# Reshaping a nanobody against an SIS domain protein

The surface covered by the binder comprised two short helical stretches, adjoining loops and the beginning of a strand. It belonged to an SIS domain-containing protein from Actinomycetes.

Target: MKAASADTPALRYDDRLRRRSSAELLRGQLVTAERTNVLAALTSIDTDPAVLAAAVSLVAARRRTVVGVGRSHIHAQLFEHSLRAALGGVTVLGVDLEESVDALTDFGSTDCLVAFSFRRYRGHTISVAEIAARAGASVVAITDAAESPIAEFASSVIVVPTEGGSHLDSPTSITLVGHVLSTLASARAKGARRRLGARELLEEQLLDYTVRPSQGDA

Starting nanobody: DVQLVESGGGLVQPGGSLRLSCAASGRTDGILSIGWFRQAPGKAREFVVAINKEGYTFDAVSLEGRFTISRDNAKNTVYLQINSLRPEDTAVYYCASRDKVGAGVIFQPEAYAYWGQGTLVTVSS

In silico complex, binder last:
């Protein structure tokens, strides 16, 4: 029985203080790391010609496929969702074999693949990028290092700083790059305003049955 | 600038093996990947294998894994091990270096800024 060593008020007080100080230290480390990552990402977006080149490739393609596995699949889904508001022919791939085969079967020079690939570099994403590149598609890689394996198959490489003050890689800069890239592609797309308007009208038709304003309108 | 010097070519019997070397000098700290290409008489230059800065390797699918690349960072040298040599492997083998992402994909010659002068491999009975 170890209860006797743990039961002085001074020891309990010291333990509570230590736990609180550790959390405050961690918060400070996380905020500092996120600030650094976001500033680096903003500088890179502002100065790297790869970001604009990627937007051009996305718009020039007839079809756009976005791939990612694990956490990168979530980033791929968000990017695809943002992009399809302004561009047609946008799909997302995860790790599913049948869906990947179906998507890649007719890949060619009119396709653009956007791949989210970060350490530990899931092999499926690398294989999809290699197949796409060999088929003549444009490949945009969003990754953590210029020397990552996905970069070897990409015509545009966007390097995103993701290391932070904790063991978890930060999603913030990845999301930021995806937001800027989808916005740039949308701004360049002919007919994007019409597409957005048409989508809004369809949303109004499908959100609800007829909902009539009450007397007094509020 | 980067200078690349290939060595180790020669005459080999079918079924034999050969190891080629590519020694890099000059501004080598900017190299992202080193690749091997080959050119048979009357044919276009063909991708063989490459290795990037992180040590990942990339093979030409048609070569059936008979070509292995490795690197000795202390000597700034990349090796190409060729096994089970066949007469169709007769070619001039070139080492090339790539120093930019996005200049082209790793299996395309256009992605490579610096090239060696080549070393001849002849496979005959």
């Amino acid at each position: 029985m170890k209860a006797a060593s743990a039961d002085t008020p001074a020891l309990r007080y010291d333990d509570r203080l230590r736990r609180r100080s550790s959390a405050e230290l961690l918060r400070g480390q996380l905020v500092t790391a996120e600030r650094t990552n976001v500033l680096a990402a903003l500088t890179s977006i502002d100065t790297d010609p790869a970001v604009l080149a990627a937007a051009v490739s996305l718009v020039a393609a007839r079809r756009r496929t976005v791939v990612g596995v694990g956490r990168s699949h979530i980033h791929a889904q968000l990017f695809e969702h943002s992009l399809r508001a302004a561009l047609g022919g946008v799909t997302v791939l995860g790790v599913d074999l049948e869906e990947s085969v179906d998507a890649l079967t007719d890949f060619g020079s009119t396709d653009c693949l956007v791949a989210f690939s970060f350490r530990r570099y899931r092999g499926h994403t690398i294989s999809v990028a290699e197949i796409a590149a060999r088929a003549g598609a444009s490949v945009v890689a969003i990754t953590d290092a210029a020397e990552s394996p996905i970069a070897e198959f990409a015509s545009s490489v966007i390097v995103v700083p993701t290391e932070g003050g904790s063991h978890l890689d930060s999603p913030t800069s990845i999301t930021l790059v995806g937001h800027v890239l989808s916005t740039l592609a949308s701004a360049r797309a002919k007919g994007a305003r019409r597409r957005l308007g048409a989508r809004e009208l369809l949303e109004e038709q499908l959100l609800d049955y007829t909902v009539r304003p009450s007397q007094g309108d509020a | 600038d980067v200078q690349l010097v290939e060595s180790g070519g020669g005459l080999v019997q079918p079924g034999g093996s050969l190891r080629l070397s590519c020694a890099a000098s000059g501004r080598t700290d900017g190299i992202l990947s080193i690749g091997w290409f080959r050119q048979a008489p009357g044919k276009a230059r063909e991708f063989v294998v490459a290795i990037n800065k992180e040590g990942y390797t990339f093979d030409a699918v048609s070569l059936e894994g008979r070509f292995t690349i490795s690197r000795d960072n202390a000597k700034n040298t990349v090796y190409l091990q060729i096994n089970s040599l066949r007469p169709e492997d007769t070619a001039v083998y070139y080492c090339a270096s790539r120093d930019k992402v996005g200049a082209g994909v790793i299996f395309q010659p256009e992605a490579y800024a610096y090239w060696g002068q080549g070393t001849l491999v002849t496979v005959s009975s």

All structures and effects were computed, with outcomes drawn from comparisons of predicted interfaces rather than from experiment. Residues were numbered sequentially along each chain, without an antibody numbering scheme. Each mutant was built from, and judged against, the best design so far, called the incumbent. The first incumbent could not be placed reliably on the target.

## 1. Asp59Leu and Phe107Asn

The Asp59Leu/Phe107Asn mutant was predicted to bind more weakly than the incumbent. It removed a charge from CDR2 and an aromatic ring from CDR3. Neither design settled into a reliable pose, so contacts offered no explanation.

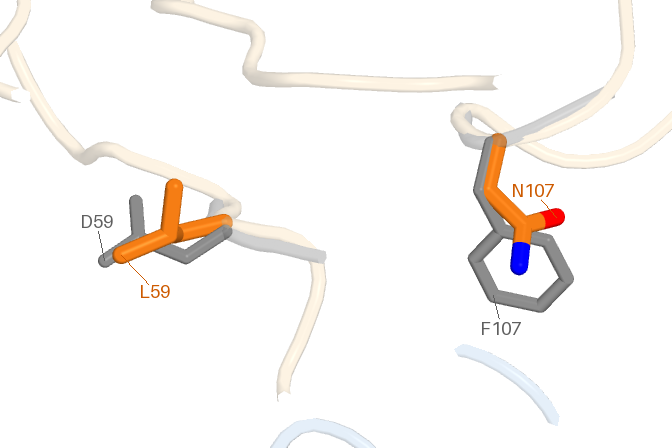
Phe107Asn and Asp59Leu, with the old binder laid onto the new pose, old side chains gray and new ones orange; no target residue (blue in other close-ups) is near enough to draw. Throughout, dashed lines are the polar contacts of just the one model drawn; the discussion ignores those that don't recur across predictions.

## 2. Val101Met and Phe107Leu

Val101Met with Phe107Leu reduced predicted binding. Both CDR3 positions stayed hydrophobic but changed shape, and the binder's placement remained uncertain.

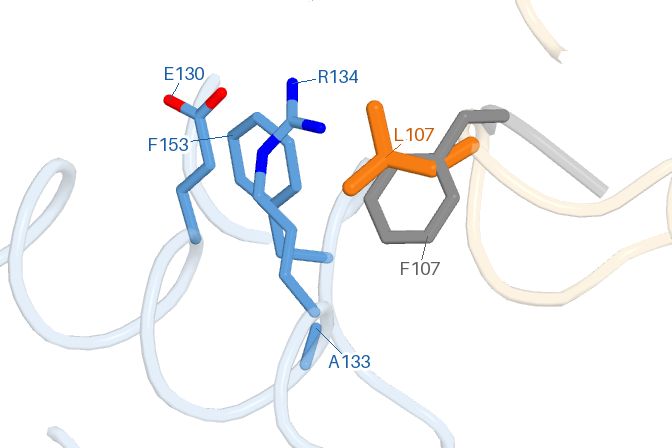
Phe107Leu with target Glu130, Ala133, Arg134 and Phe153.

## 3. Leu32Ile and Phe107His

Leu32Ile with Phe107His gave a worse binder in the model. CDR1 gained a β-branched side chain and CDR3 a smaller, more polar ring, but no trustworthy interface emerged.

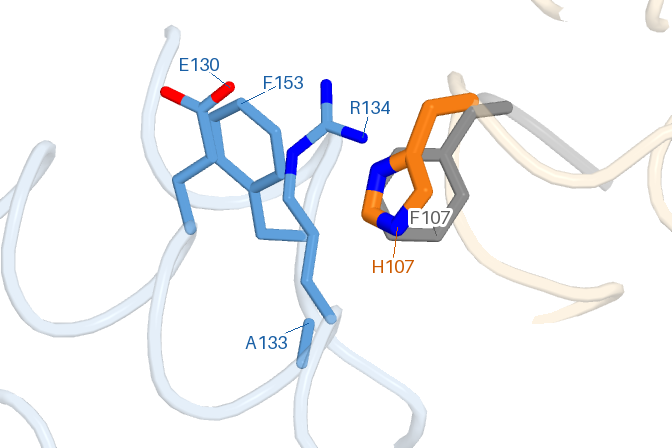
Phe107His with target Glu130, Ala133, Arg134 and Phe153.

## 4. Val105Ile and Gln108Arg

When Val105Ile and Gln108Arg were assessed, the mutant underperformed the incumbent in predicted binding. The extra bulk and positive charge in CDR3 left the pose unresolved.

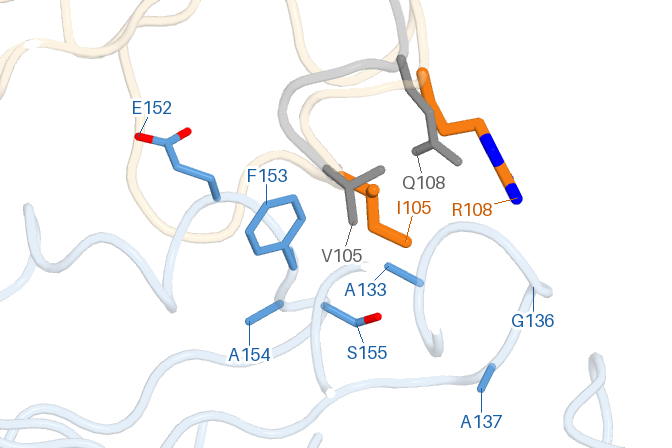
Val105Ile and Gln108Arg with target Ala133, Gly136, Ala137 and Glu152 to Ser155.

## 5. Asn52Leu and Phe107Arg

The Asn52Leu/Phe107Arg mutant was expected to bind more weakly. CDR2 lost a hydrogen-bonding amide, and CDR3 traded a ring for a charge. Without a dependable pose, the cause was unclear, and the starting design remained the incumbent.

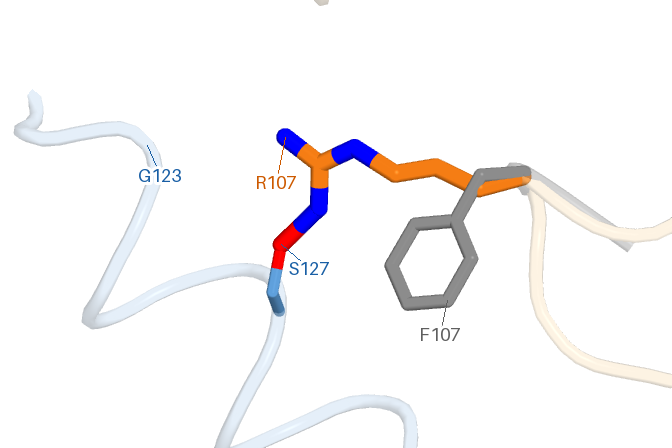
Phe107Arg, with the old binder laid onto the new pose, beside target Gly123 and Ser127.

## 6. Ala103Arg and Val105Ser

Ala103Arg with Val105Ser greatly improved predicted binding, and both CDR3 replacements were carried forward. A defined pose appeared, in which Ser105 rested against target Phe153 while Arg103 only grazed target Ser155. The smaller serine may have let the loop approach the surface more closely, although its effect could not be separated from that of the arginine.

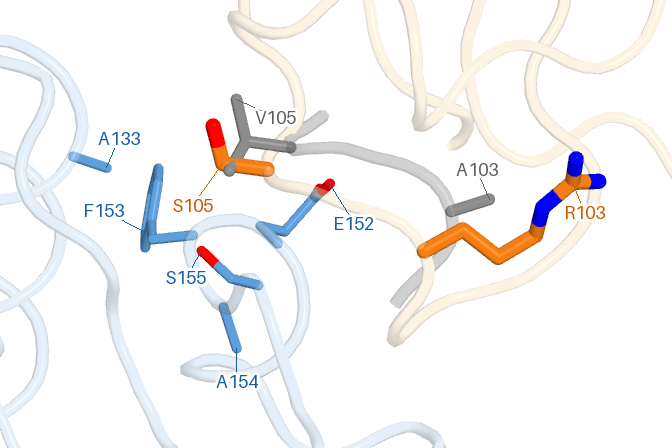
Val105Ser and Ala103Arg with target Ala133 and Glu152 to Ser155.

## 7. Leu32Tyr and Ala111Ser

Leu32Tyr with Ala111Ser gave a better predicted binder, which became the incumbent. In CDR1, Leu32 had made no stable contact, whereas Tyr32 brushed target Glu147 and Glu152. Position 111 in CDR3 stayed out of contact.

Larger changes lay elsewhere. Binder Lys53 formed a salt bridge with target Glu147, binder Val101 shifted from target Val157 to Glu147, and binder Gly102 gained a main-chain hydrogen bond with target Ala151. Binder Glu54 also ceased to crowd the like-charged target Glu152. The benefit therefore seemed to come from reseating the loops.

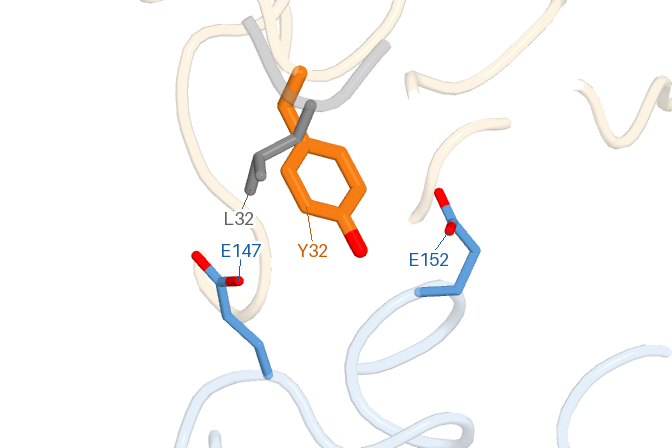
Leu32Tyr with target Glu147 and Glu152.

## 8. Asp59Phe and Phe107Gly

On assessment, Asp59Phe with Phe107Gly fell far below the incumbent in predicted binding. Binder Asp59 had hydrogen-bonded through its backbone to target Arg134, and binder Phe107 had nestled against target Glu130, Ala133, Arg134 and Phe153. The mutant had no reliable pose. Glycine presumably left that patch uncovered, though the new ring at position 59 may also have interfered.

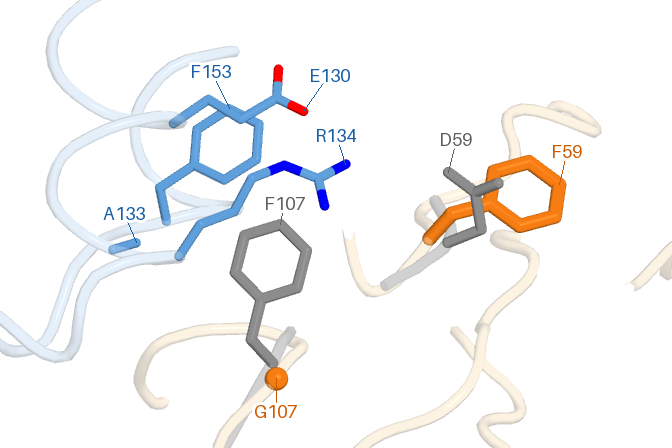
Phe107Gly and Asp59Phe, laid onto the earlier pose, with target Glu130, Ala133, Arg134 and Phe153.

## 9. Ile106Asp and Phe107Glu

The Ile106Asp/Phe107Glu mutant was predicted to bind much more weakly. In CDR3, Ile106 had lain against target Glu152 and Phe153, sharing a main-chain hydrogen bond with the former. Two carboxylates now replaced hydrophobic side chains near target Glu130 and Glu152. Lost packing and charge repulsion plausibly explained why the pose became indeterminate.

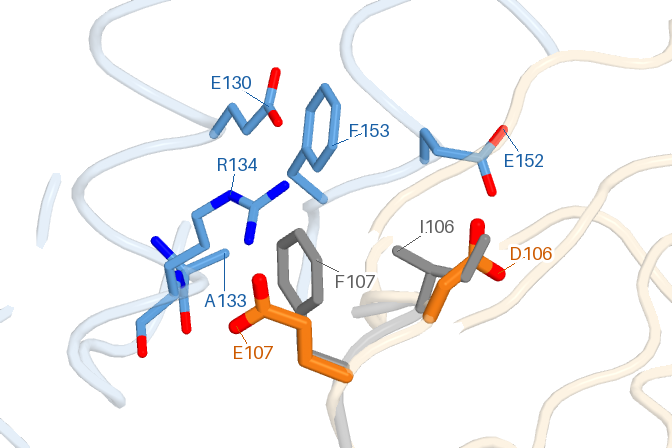
Phe107Glu and Ile106Asp, laid onto the earlier pose, with target Glu130, Ala133, Arg134, Glu152 and Phe153.

## 10. Ser105Gly and Phe107Tyr

Ser105Gly with Phe107Tyr sharply reduced predicted binding. Binder Tyr107 kept the ring's packing partners and added a hydrogen bond to target Glu130. Position 105 exchanged its contact with target Phe153 for a main-chain bond to target Ala154, and binder Gly104 bonded to target Ser155. Meanwhile, binder Val101 and Gly102 lost their hold on target Glu147 and Ala151. CDR3 had apparently slipped along the surface, and the new hydrogen bonds did not compensate.

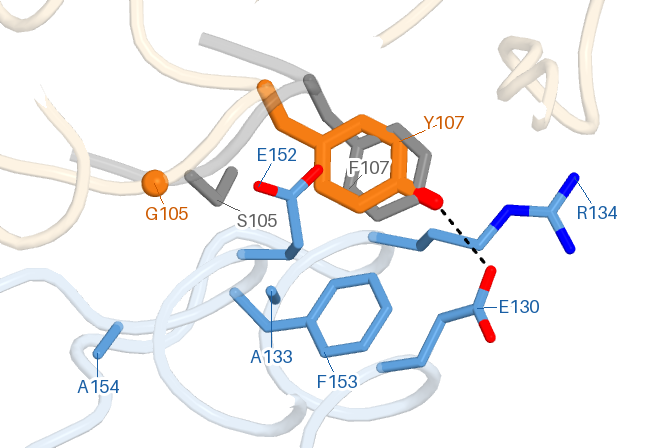
Phe107Tyr and Ser105Gly with target Glu130, Ala133, Arg134 and Glu152 to Ala154.

## 11. Tyr32Trp and Asn52Ser

Tyr32Trp with Asn52Ser made a worse binder by prediction. Trp32 touched more of the target than tyrosine had, lying against Ala146 and Glu147 and hydrogen-bonding to Glu152. The shorter Ser52 still touched target Glu152 but lacked the asparagine's hydrogen bond. The binder's Lys53 salt bridge, Val101 contact with target Glu147 and Gly102 main-chain bond all disappeared, suggesting that a local gain had come at its neighbours' expense.

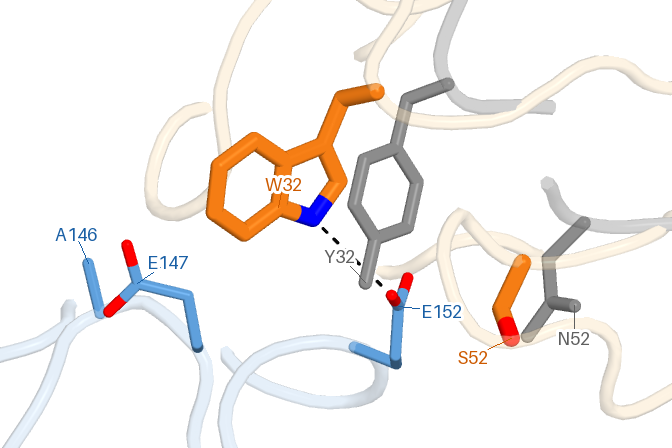
Tyr32Trp and Asn52Ser with target Ala146, Glu147 and Glu152.

## 12. Tyr32Leu and Arg103Gly

Assessed together, Tyr32Leu and Arg103Gly underperformed the incumbent in modelled binding. Leu32 made no lasting contact, and Gly103 skimmed only target Ser155, where arginine had also reached Ala154. The contacts gained in mutant 7 were lost, binder Val101 returned to target Val157, and binder Glu54 again approached target Glu152. Because Ser111 was still present, this reversal pointed to Tyr32 as the likely support for those contacts, although Gly103 may have contributed.

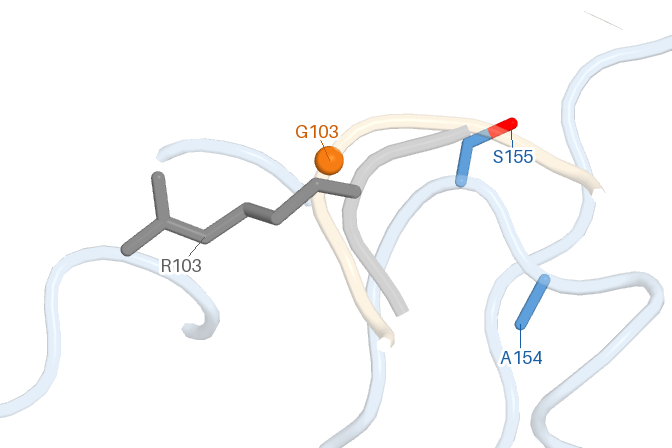
Arg103Gly with target Ala154 and Ser155.

## 13. Gly102Phe and Gly104Tyr

The Gly102Phe/Gly104Tyr mutant was expected to bind far more weakly. These CDR3 glycines had made main-chain hydrogen bonds with target Ala151 and Ala154, respectively, and no dependable pose survived their replacement. Glycine permits close approach and unusual backbone angles, either of which the rings could have prevented.

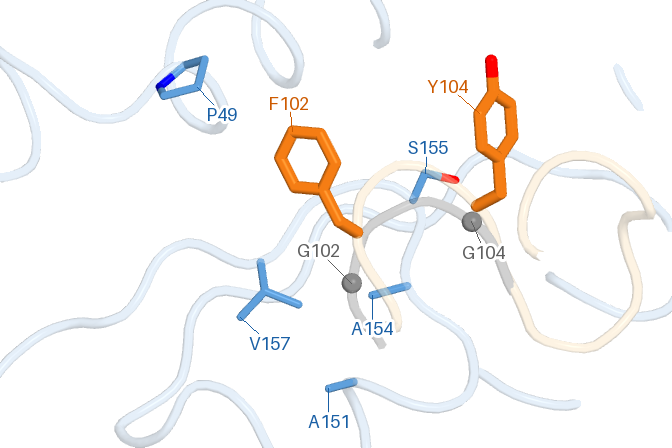
Gly102Phe and Gly104Tyr, laid onto the earlier pose, with target Pro49, Ala151, Ala154, Ser155 and Val157.

## 14. Glu54Asn and Ala113Asp

Glu54Asn with Ala113Asp improved predicted binding, and both were kept. Neither position 54 in CDR2 nor 113 in CDR3 touched the target consistently before or after, but binder Ser33 gained a hydrogen bond to target Glu152. Removing a negative charge near this acidic surface may have helped, though direct contacts did not explain the gain.

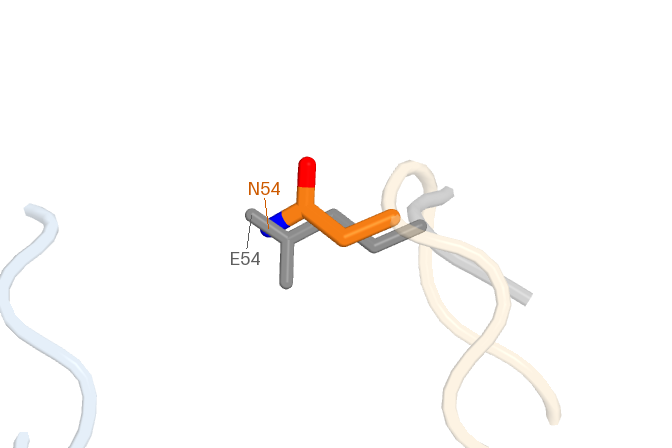
Glu54Asn, with no target residue near enough to draw.

## 15. Asp59Gln and Ser105Leu

Asp59Gln with Ser105Leu gave a much worse predicted binder. The pose became unreliable, leaving no clear counterpart to the bond from binder Asp59 to target Arg134 or the contact of binder Ser105 with target Phe153. Leucine may have been too bulky, consistent with the unresolved poses for valine and isoleucine here, but Gln59 could have shared responsibility.

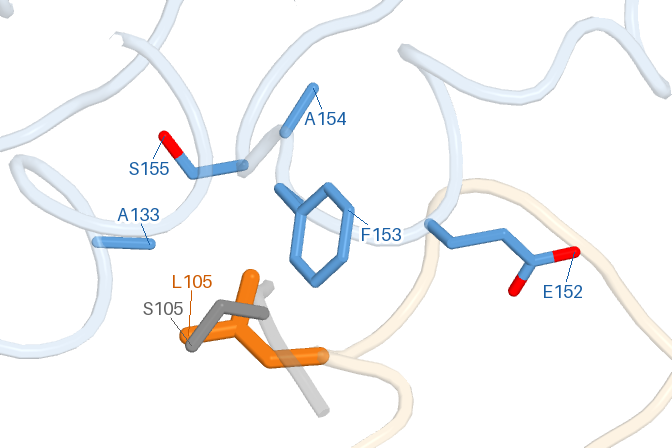
Ser105Leu with target Ala133 and Glu152 to Ser155.

## What the predictions favored

Mutant 14 was the best overall, with a confidently modelled interface and far better predicted binding than the start. It carried Leu32Tyr, Glu54Asn, Ala103Arg, Val105Ser, Ala111Ser and Ala113Asp.

Final nanobody: DVQLVESGGGLVQPGGSLRLSCAASGRTDGIYSIGWFRQAPGKAREFVVAINKNGYTFDAVSLEGRFTISRDNAKNTVYLQINSLRPEDTAVYYCASRDKVGRGSIFQPESYDYWGQGTLVTVSS

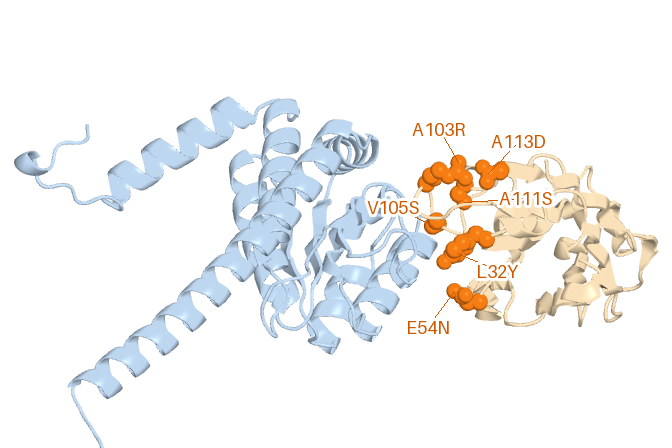
The final complex, with the target pale blue, the binder pale orange and side chains differing from the start as orange spheres.

Because replacements came in pairs, individual preferences remained inferences. The predictions favored hydrophobic cover for target Phe153 from binder Phe58, Ile106 and Phe107, with the last also reaching target Glu130, Ala133 and Arg134. Binder Asp59 and framework Val61 completed the contact with Arg134.

The target's acidic residues suited hydrogen-bond donors and positive charges. Target Glu152 engaged binder Ser33, Asn52 and Arg98, while target Glu147 paired with binder Lys53 and lay against Tyr32 and Val101. Binder Gly102, Gly104 and Ile106 supplied main-chain bonds to target Ala151, Ala154 and Glu152, and position 105 appeared to suit a side chain as small as serine.

The predictions argued against bulk at binder positions 102, 104 and 105, against glycine at 105, against carboxylates facing the target's glutamates, and against replacing Phe107. Extra local contacts were not favored when they came with the loss of this wider network.